# Substitutions in a minibinder against a peptidase C39-like protein

The target is a peptidase C39-like domain-containing protein from Chloroflexota.

Target sequence: MEPGLGTQFSHIRKLERLKIAVTYRMCGALEELYTFLTAGWPCIASVQTQELPYWNGVNVYHAVVVVGMDATQVYLNDPELPAGPVPVSLRDFDLAWLAQDETYAVISN

Starting binder sequence: QLYIRAGISPRDVVEIAKEIKGRMDDDDARRVERVIDYLEDDDGDDDPDEKHLATQVLEVFVYRFLRQNQ

Predicted structure:
């Protein structure tokens, strides 16, 4: 059982009471995130921070917005940082995301 | 066109959303306004994880708007 220092990602579904459609998925793939990005819908991804180099070994449950992706990197808007977005390698993101069962949410109409 | 170049600070997203919501379509503007109202409601019983995630939902709407208008 994790301490209360991390983000409980499933709580994002509570926002549906604000009349916002939240699509919550597990076992995702980078291709899915890319497809939504190209359609204009950045996804919110659940990660463990230990695999993100800029977290310097700190390990908490966390959420980041995937705002870009290219052949070598994923670009994250992370509320822990004063400015974004931050690039991370596809490998590092994939490991951080896999640690949370490749879970993400996409907001749509 | 690269969404990553929008460079929106999470701390500033509420102010940016307020500035641009009038240019969004009506449905998006109403949803953004509800998220802003939720974020600005200083109720001591609020779920901190939900508040944190709501900020990220607001980021999604802002990034989408900026992409559509580049």
């Amino acid at each position: 059982m994790e301490p209360g220092l991390g983000t409980q990602f499933s709580h994002i579904r509570k926002l549906e009471r604000l009349k916002i459609a939240v699509t919550y998925r597990m076992c995702g793939a980078l291709e899915e995130l890319y497809t939504f990005l190209t359609a204009g819908w950045p996804c919110i991804a659940s990660v463990q921070t230990q695999e993100l180099p800029y977290w310097n070994g700190v390990n908490v449950y966390h959420a980041v917005v995937v705002v870009g992706m290219d052949a070598t990197q994923v670009y994250l808007n992370d509320p822990e940082l004063p400015a974004g977005p931050v690039p991370v390698s596809l490998r590092d993101f994939d490991l951080a995301w896999l640690a949370q069962d490749e879970t993400y949410a996409v907001i749509s109409n | 066109q690269l969404y990553i170049r929008a460079g929106i600070s999470p701390r500033d997203v509420v102010e940016i959303a307020k500035e641009i919501k009038g240019r969004m379509d009506d449905d998006d503007a109403r949803r953004v306004e509800r998220v802003i109202d939720y974020l600005e409601d200083d109720d001591g019983d609020d779920d901190p994880d939900e508040k944190h995630l709501a900020t990220q939902v607001l980021e999604v709407f802002v990034y989408r708007f900026l992409r559509q208008n580049q």

All structures and outcomes here are computed predictions, unconfirmed by experiment.

## Tyrosine 3 to valine, isoleucine 4 to leucine

Q: Is this variant of the starting binder worth pursuing for binding?

A: Not for binding, which is predicted to be unchanged. Binder Val3 meets target Tyr75, where tyrosine had no lasting contact, and position 4 still only grazes target Pro85. The starting design remains the template, the best design so far, on which each step builds.

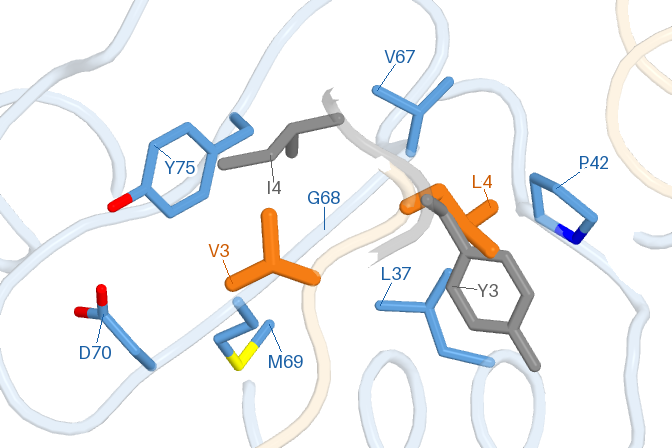
Tyrosine 3 to valine and isoleucine 4 to leucine, with old side chains gray, new ones orange, and target residues including Val67 and Tyr75 blue. The close-ups each come from a single predicted structure, whose polar contacts are dashed; some don't hold up in repeat predictions, and the text doesn't count them.

## Histidine 52 to phenylalanine, tyrosine 63 to leucine

Q: Does this variant show enhanced affinity over the template?

A: Yes, predicted affinity is enhanced. On the binder's third helix, Phe52 keeps histidine's contacts with target Thr7 and Pro79 and adds His62. Binder Leu63 stays against target Pro42 but leaves Val67. Both substitutions remove polar groups, which may suit these largely nonpolar surfaces. Both enter the template.

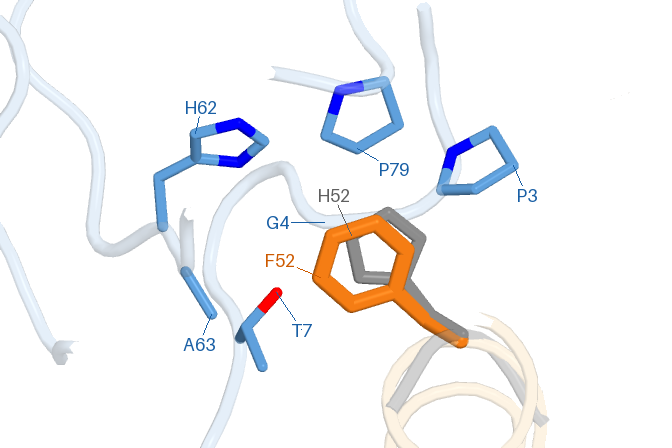
Histidine 52 to phenylalanine, with target Thr7, His62 and Pro79.

## Aspartate 47 to phenylalanine, phenylalanine 52 to proline

Q: How does this binder compare with the template?

A: It probably matches the template in modelled binding. Binder Phe47 rests on target Arg17, giving up aspartate's hydrogen bond to target His11 and salt bridge to Lys14, while binder Pro52 makes no stable contact. A new salt bridge from binder Glu50 to target Lys14 may partly compensate.

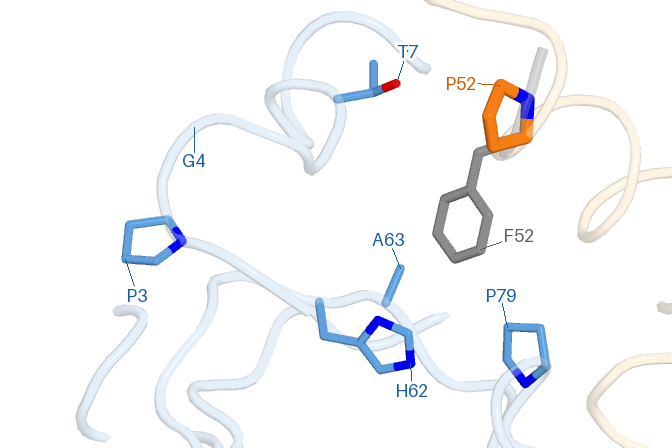
Phenylalanine 52 to proline, with target Thr7, His62 and Pro79.

## Leucine 2 to lysine, glutamate 50 to aspartate

Q: What happens to binding in this variant?

A: It is predicted to stay put. Binder Lys2 loses leucine's contacts with target Tyr34, Leu37, Thr38 and Met69, suggesting that they are dispensable. The shorter acid at binder position 50 switches its salt bridge from target Arg17 to Lys14, so its charge still finds a partner.

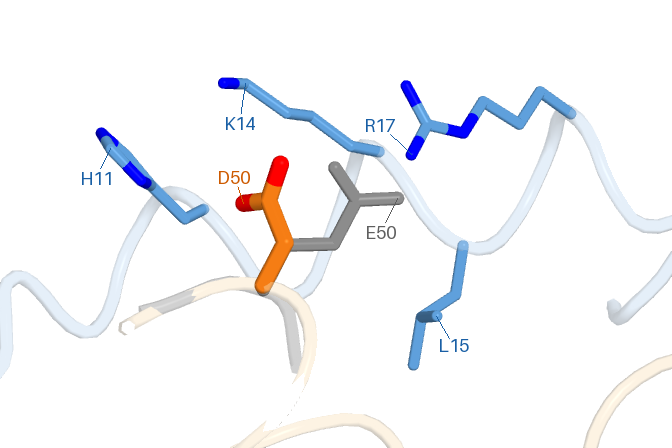
Glutamate 50 to aspartate, with target His11, Lys14 and Arg17.

## Arginine 34 to valine, glutamine 56 to leucine

Q: Is there any binding penalty from these substitutions?

A: None; the prediction is a bonus. Binder Val34 still touches target Leu18 and removes a positive charge beside target Lys19, probably easing repulsion. Binder Leu56 gives up a hydrogen bond to the backbone of target Ala63, but fits the hydrophobic patch of Ile44, Ala63 and Val65 and adds Pro79. Either could drive the gain, and both enter the template.

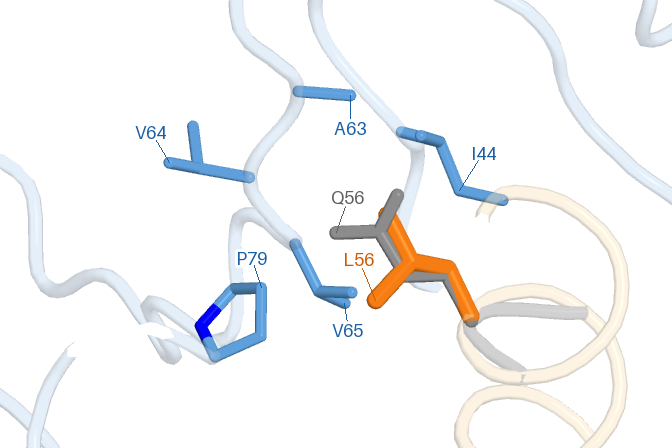
Glutamine 56 to leucine, with target Ile44, Ala63, Val65 and Pro79.

## Valine 34 to isoleucine, glutamate 59 to aspartate

Q: In which direction does this step shift affinity?

A: Downward; predicted affinity drops. Binder Ile34 still touches target Leu18. Binder Asp59 keeps the hydrogen bond to target Asn77 but no longer lies against it, perhaps for lack of reach. Packing also shifts elsewhere, with binder Val57 leaving target Ile12, so the cause is uncertain.

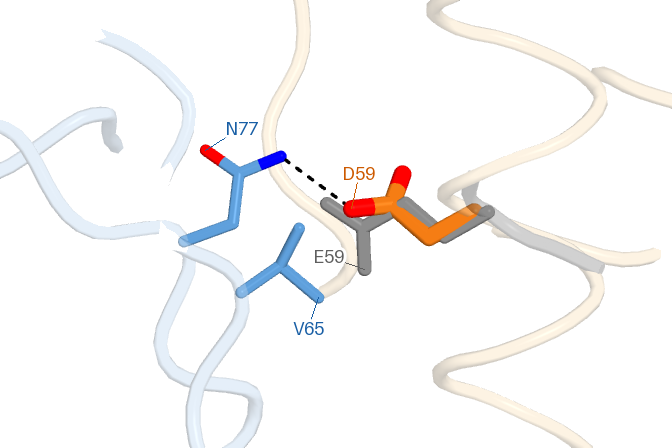
Glutamate 59 to aspartate, with target Val65 and Asn77.

## Leucine 2 to glutamine, arginine 64 to leucine

Q: Is this variant worth pursuing for binding?

A: No, it is predicted to bind worse. Binder position 2 has no lasting contact in either design. Binder Leu64 touches target Trp41 and Pro42 but cannot replace arginine's hydrogen bond to the Gly40 backbone, and binder Val60 and Phe61 both leave target Trp41. Losing the arginine seems the likelier cause.

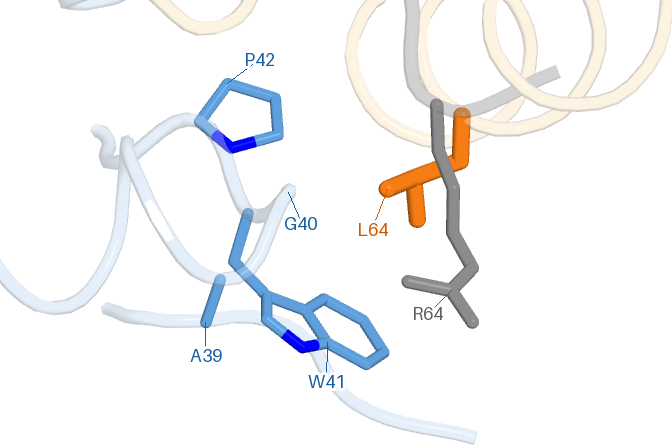
Arginine 64 to leucine, with target Gly40, Trp41 and Pro42.

## Glutamine 1 to aspartate, valine 34 to arginine

Q: Do these substitutions enhance affinity over the template?

A: No, computed affinity is diminished. Binder Asp1 loses only a glancing contact with target Met69. Binder Arg34 returns a positive charge to the vicinity of target Lys19, which supports the idea of repulsion there without isolating it.

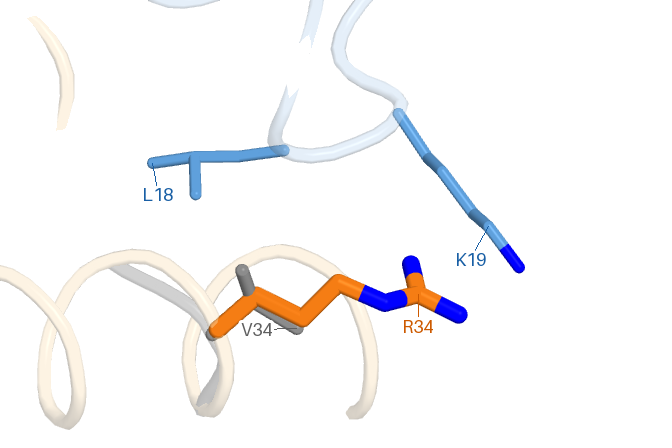
Valine 34 to arginine, with target Leu18 and Lys19.

## Leucine 56 to phenylalanine, glutamate 59 to leucine

Q: How does this binder fare against the template?

A: It probably underperforms in modelled binding. Binder Phe56 retains target Ile44, Ala63 and Pro79 but loses Val65. Binder Leu59 touches that valine, yet its nonpolar side chain cannot hydrogen-bond to target Asn77. Either change could be costly.

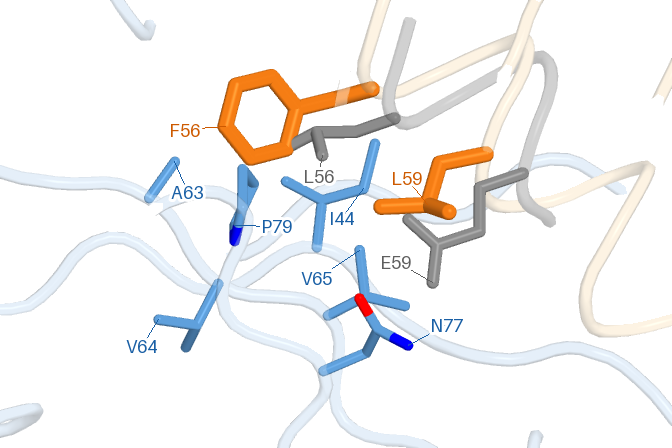
Leucine 56 to phenylalanine and glutamate 59 to leucine, with target Ile44, Val65 and Asn77.

## Tyrosine 3 to leucine, phenylalanine 52 to histidine

Q: What happens to binding at this step?

A: It is expected to stay put. Binder position 3 skims target Val67 either way, and binder His52 meets target Thr7 and Pro79 just as phenylalanine does. This hints that the earlier gain at binder positions 52 and 63 owes more to replacing Tyr63, although the template has since changed.

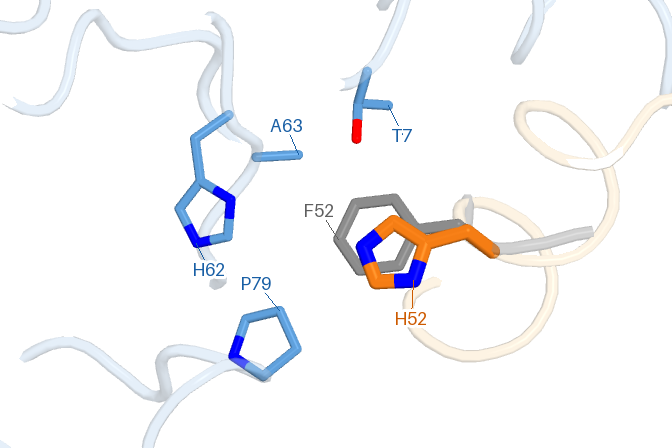
Phenylalanine 52 to histidine, with target Thr7 and Pro79.

## Alanine 6 to serine, leucine 56 to phenylalanine

Q: Does this pair carry any binding penalty?

A: Yes, a penalty is predicted. Binder Ser6 only brushes target Asn77 and Pro85. Binder Phe56 keeps all of leucine's partners and adds target Val64, so the contacts do not explain the loss. The rigid ring may simply fit this patch less well.

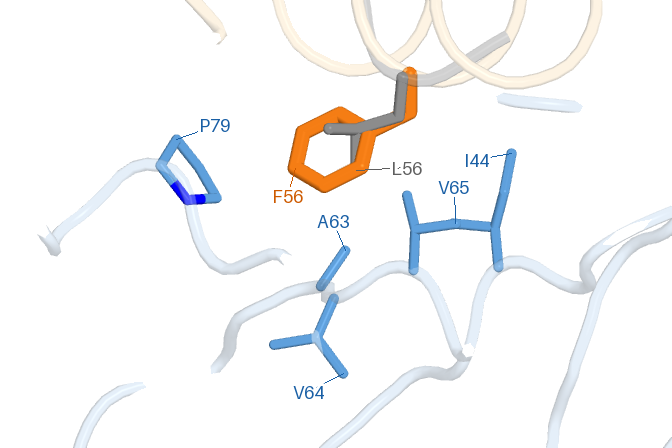
Leucine 56 to phenylalanine, with target Ile44, Val64 and Val65.

## Arginine 31 to histidine, aspartate 47 to glutamate

Q: Which way do these substitutions shift affinity?

A: Sharply downward, according to the prediction. Binder His31 stays on target Ile20 but lacks the longer arginine's hydrogen bond to the Ser108 backbone. Binder Glu47 loses the hydrogen bond to target His11 and the salt bridge to Lys14. The Phe47 variant sheds both without harm, so their loss alone seems an insufficient explanation.

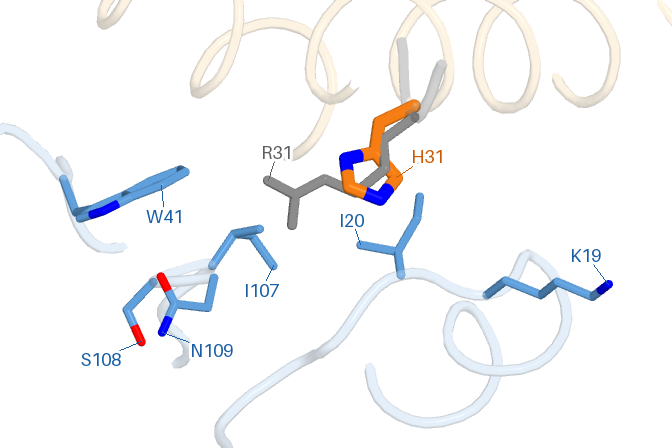
Arginine 31 to histidine, with target Ile20 and Ser108.

## Proline 10 to alanine, leucine 63 to valine

Q: Is this pair worth pursuing for binding?

A: Not for binding; computed affinity is about the same. Binder Ala10 lets go of target Pro79, while binder Val63 keeps target Pro42 and adds Val67. A smaller nonpolar side chain appears adequate there.

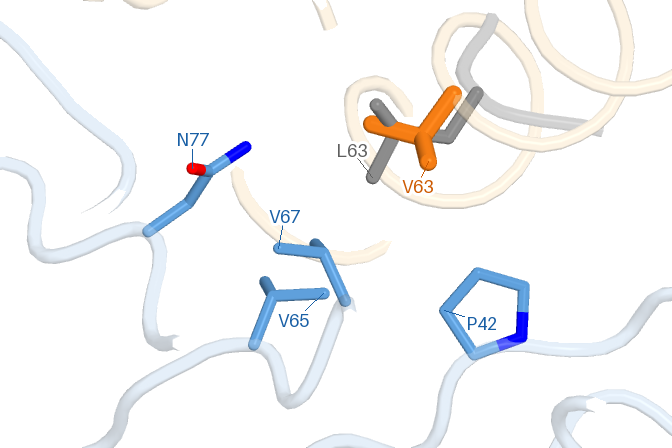
Leucine 63 to valine, with target Pro42 and Val67.

## Glycine 7 to alanine, leucine 63 to threonine

Q: Does this variant improve on the template's affinity?

A: No, predicted affinity is comparable. Binder Ala7 merely skims target Gly84 and Pro85. Binder Thr63, shaped much like valine, also meets target Pro42 and Val67, so the site seems to accept a hydroxyl on a compact side chain.

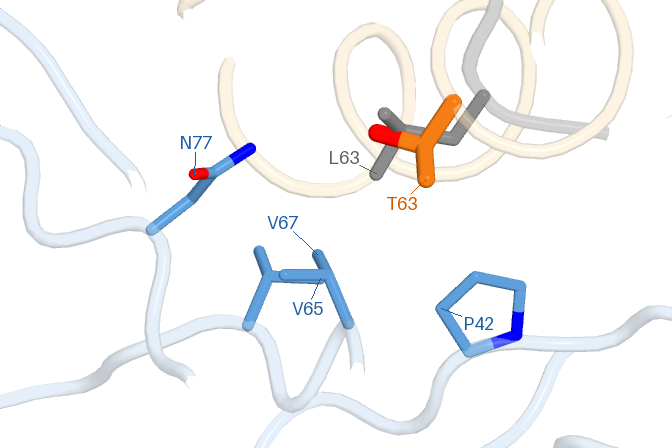
Leucine 63 to threonine, with target Pro42 and Val67.

## Isoleucine 8 to valine, aspartate 47 to glutamate

Q: How does this variant measure up to the template?

A: It probably falls short in modelled binding. Binder Val8 gains contact with target Pro79, but binder Glu47 again forfeits the polar bonds to target His11 and Lys14. Nearby, binder Asp49 and Glu50 lose packing against target Gln8 and Leu15, respectively. Both Glu47 variants share those losses, suggesting that the longer acid disturbs its neighbors.

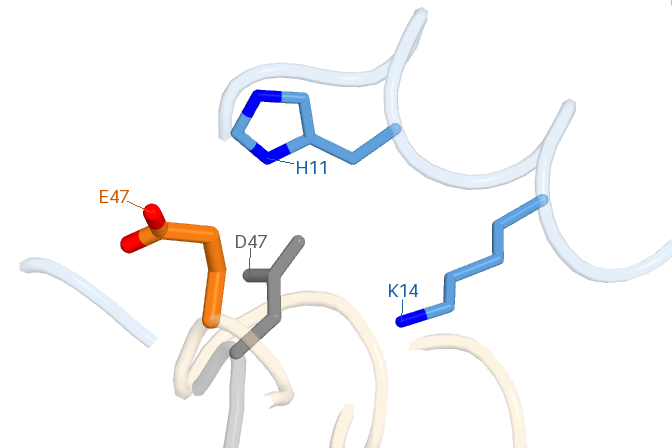
Aspartate 47 to glutamate, with target His11 and Lys14.

## Leucine 56 to phenylalanine, arginine 64 to glutamate

Q: What happens to binding with these substitutions?

A: It is predicted to fall steeply. Binder Phe56 again adds target Val64. Binder Glu64 still touches target Trp41 but cannot donate a hydrogen bond to the Gly40 backbone, and binder Val60 and Phe61 lose target Trp41, as in the Leu64 variant. Two unfavorable changes may be adding up.

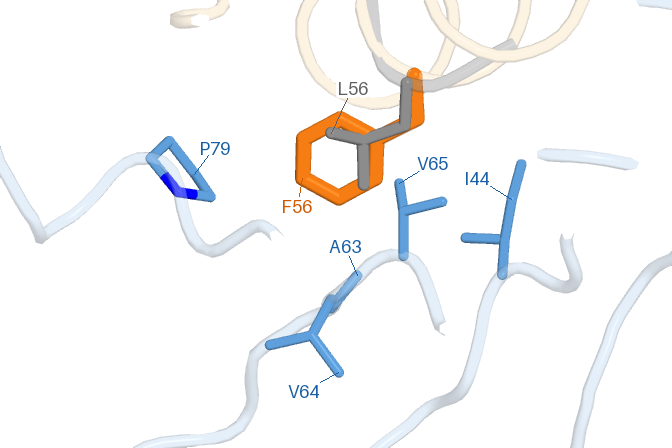
Leucine 56 to phenylalanine, with target Ile44, Val64 and Pro79.

## What this target wants from a binder

The best design overall carries arginine 34 to valine, histidine 52 to phenylalanine, glutamine 56 to leucine and tyrosine 63 to leucine. It is predicted to bind better than the start, and its interface is modelled with confidence.

Final binder sequence: QLYIRAGISPRDVVEIAKEIKGRMDDDDARRVEVVIDYLEDDDGDDDPDEKFLATLVLEVFVLRFLRQNQ

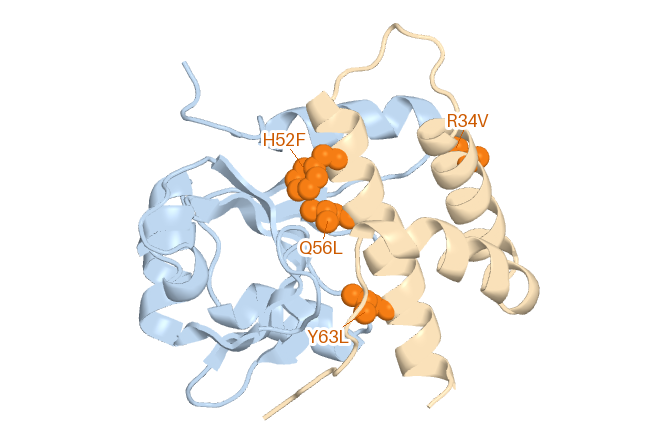
The final complex, with the target pale blue, the binder pale orange and the substituted side chains as orange spheres.

The predictions favor a hydrophobic face on the binder's third helix. Leu53, Val57, Val60 and Phe61, never varied here, cover target Phe9, Ile12, Trp41, Ile44 and Ile107. Leucine is favored at binder position 56, while position 63 accepts leucine, valine or threonine. Position 52 appears permissive.

Around that face, the predictions favor polar side chains of suitable reach: binder Arg31 and Arg64 for the target backbone at Ser108 and Gly40, binder Glu59 for target Asn77, and binder Asp47 beside target His11 and Lys14. Neutral valine suits binder position 34, against target Leu18.

They disfavor binders with arginine at 34, phenylalanine at 56, glutamate at 47, or the tested replacements of Arg31, Glu59 and Arg64. Because every step pairs substitutions, each single-position preference remains an inference.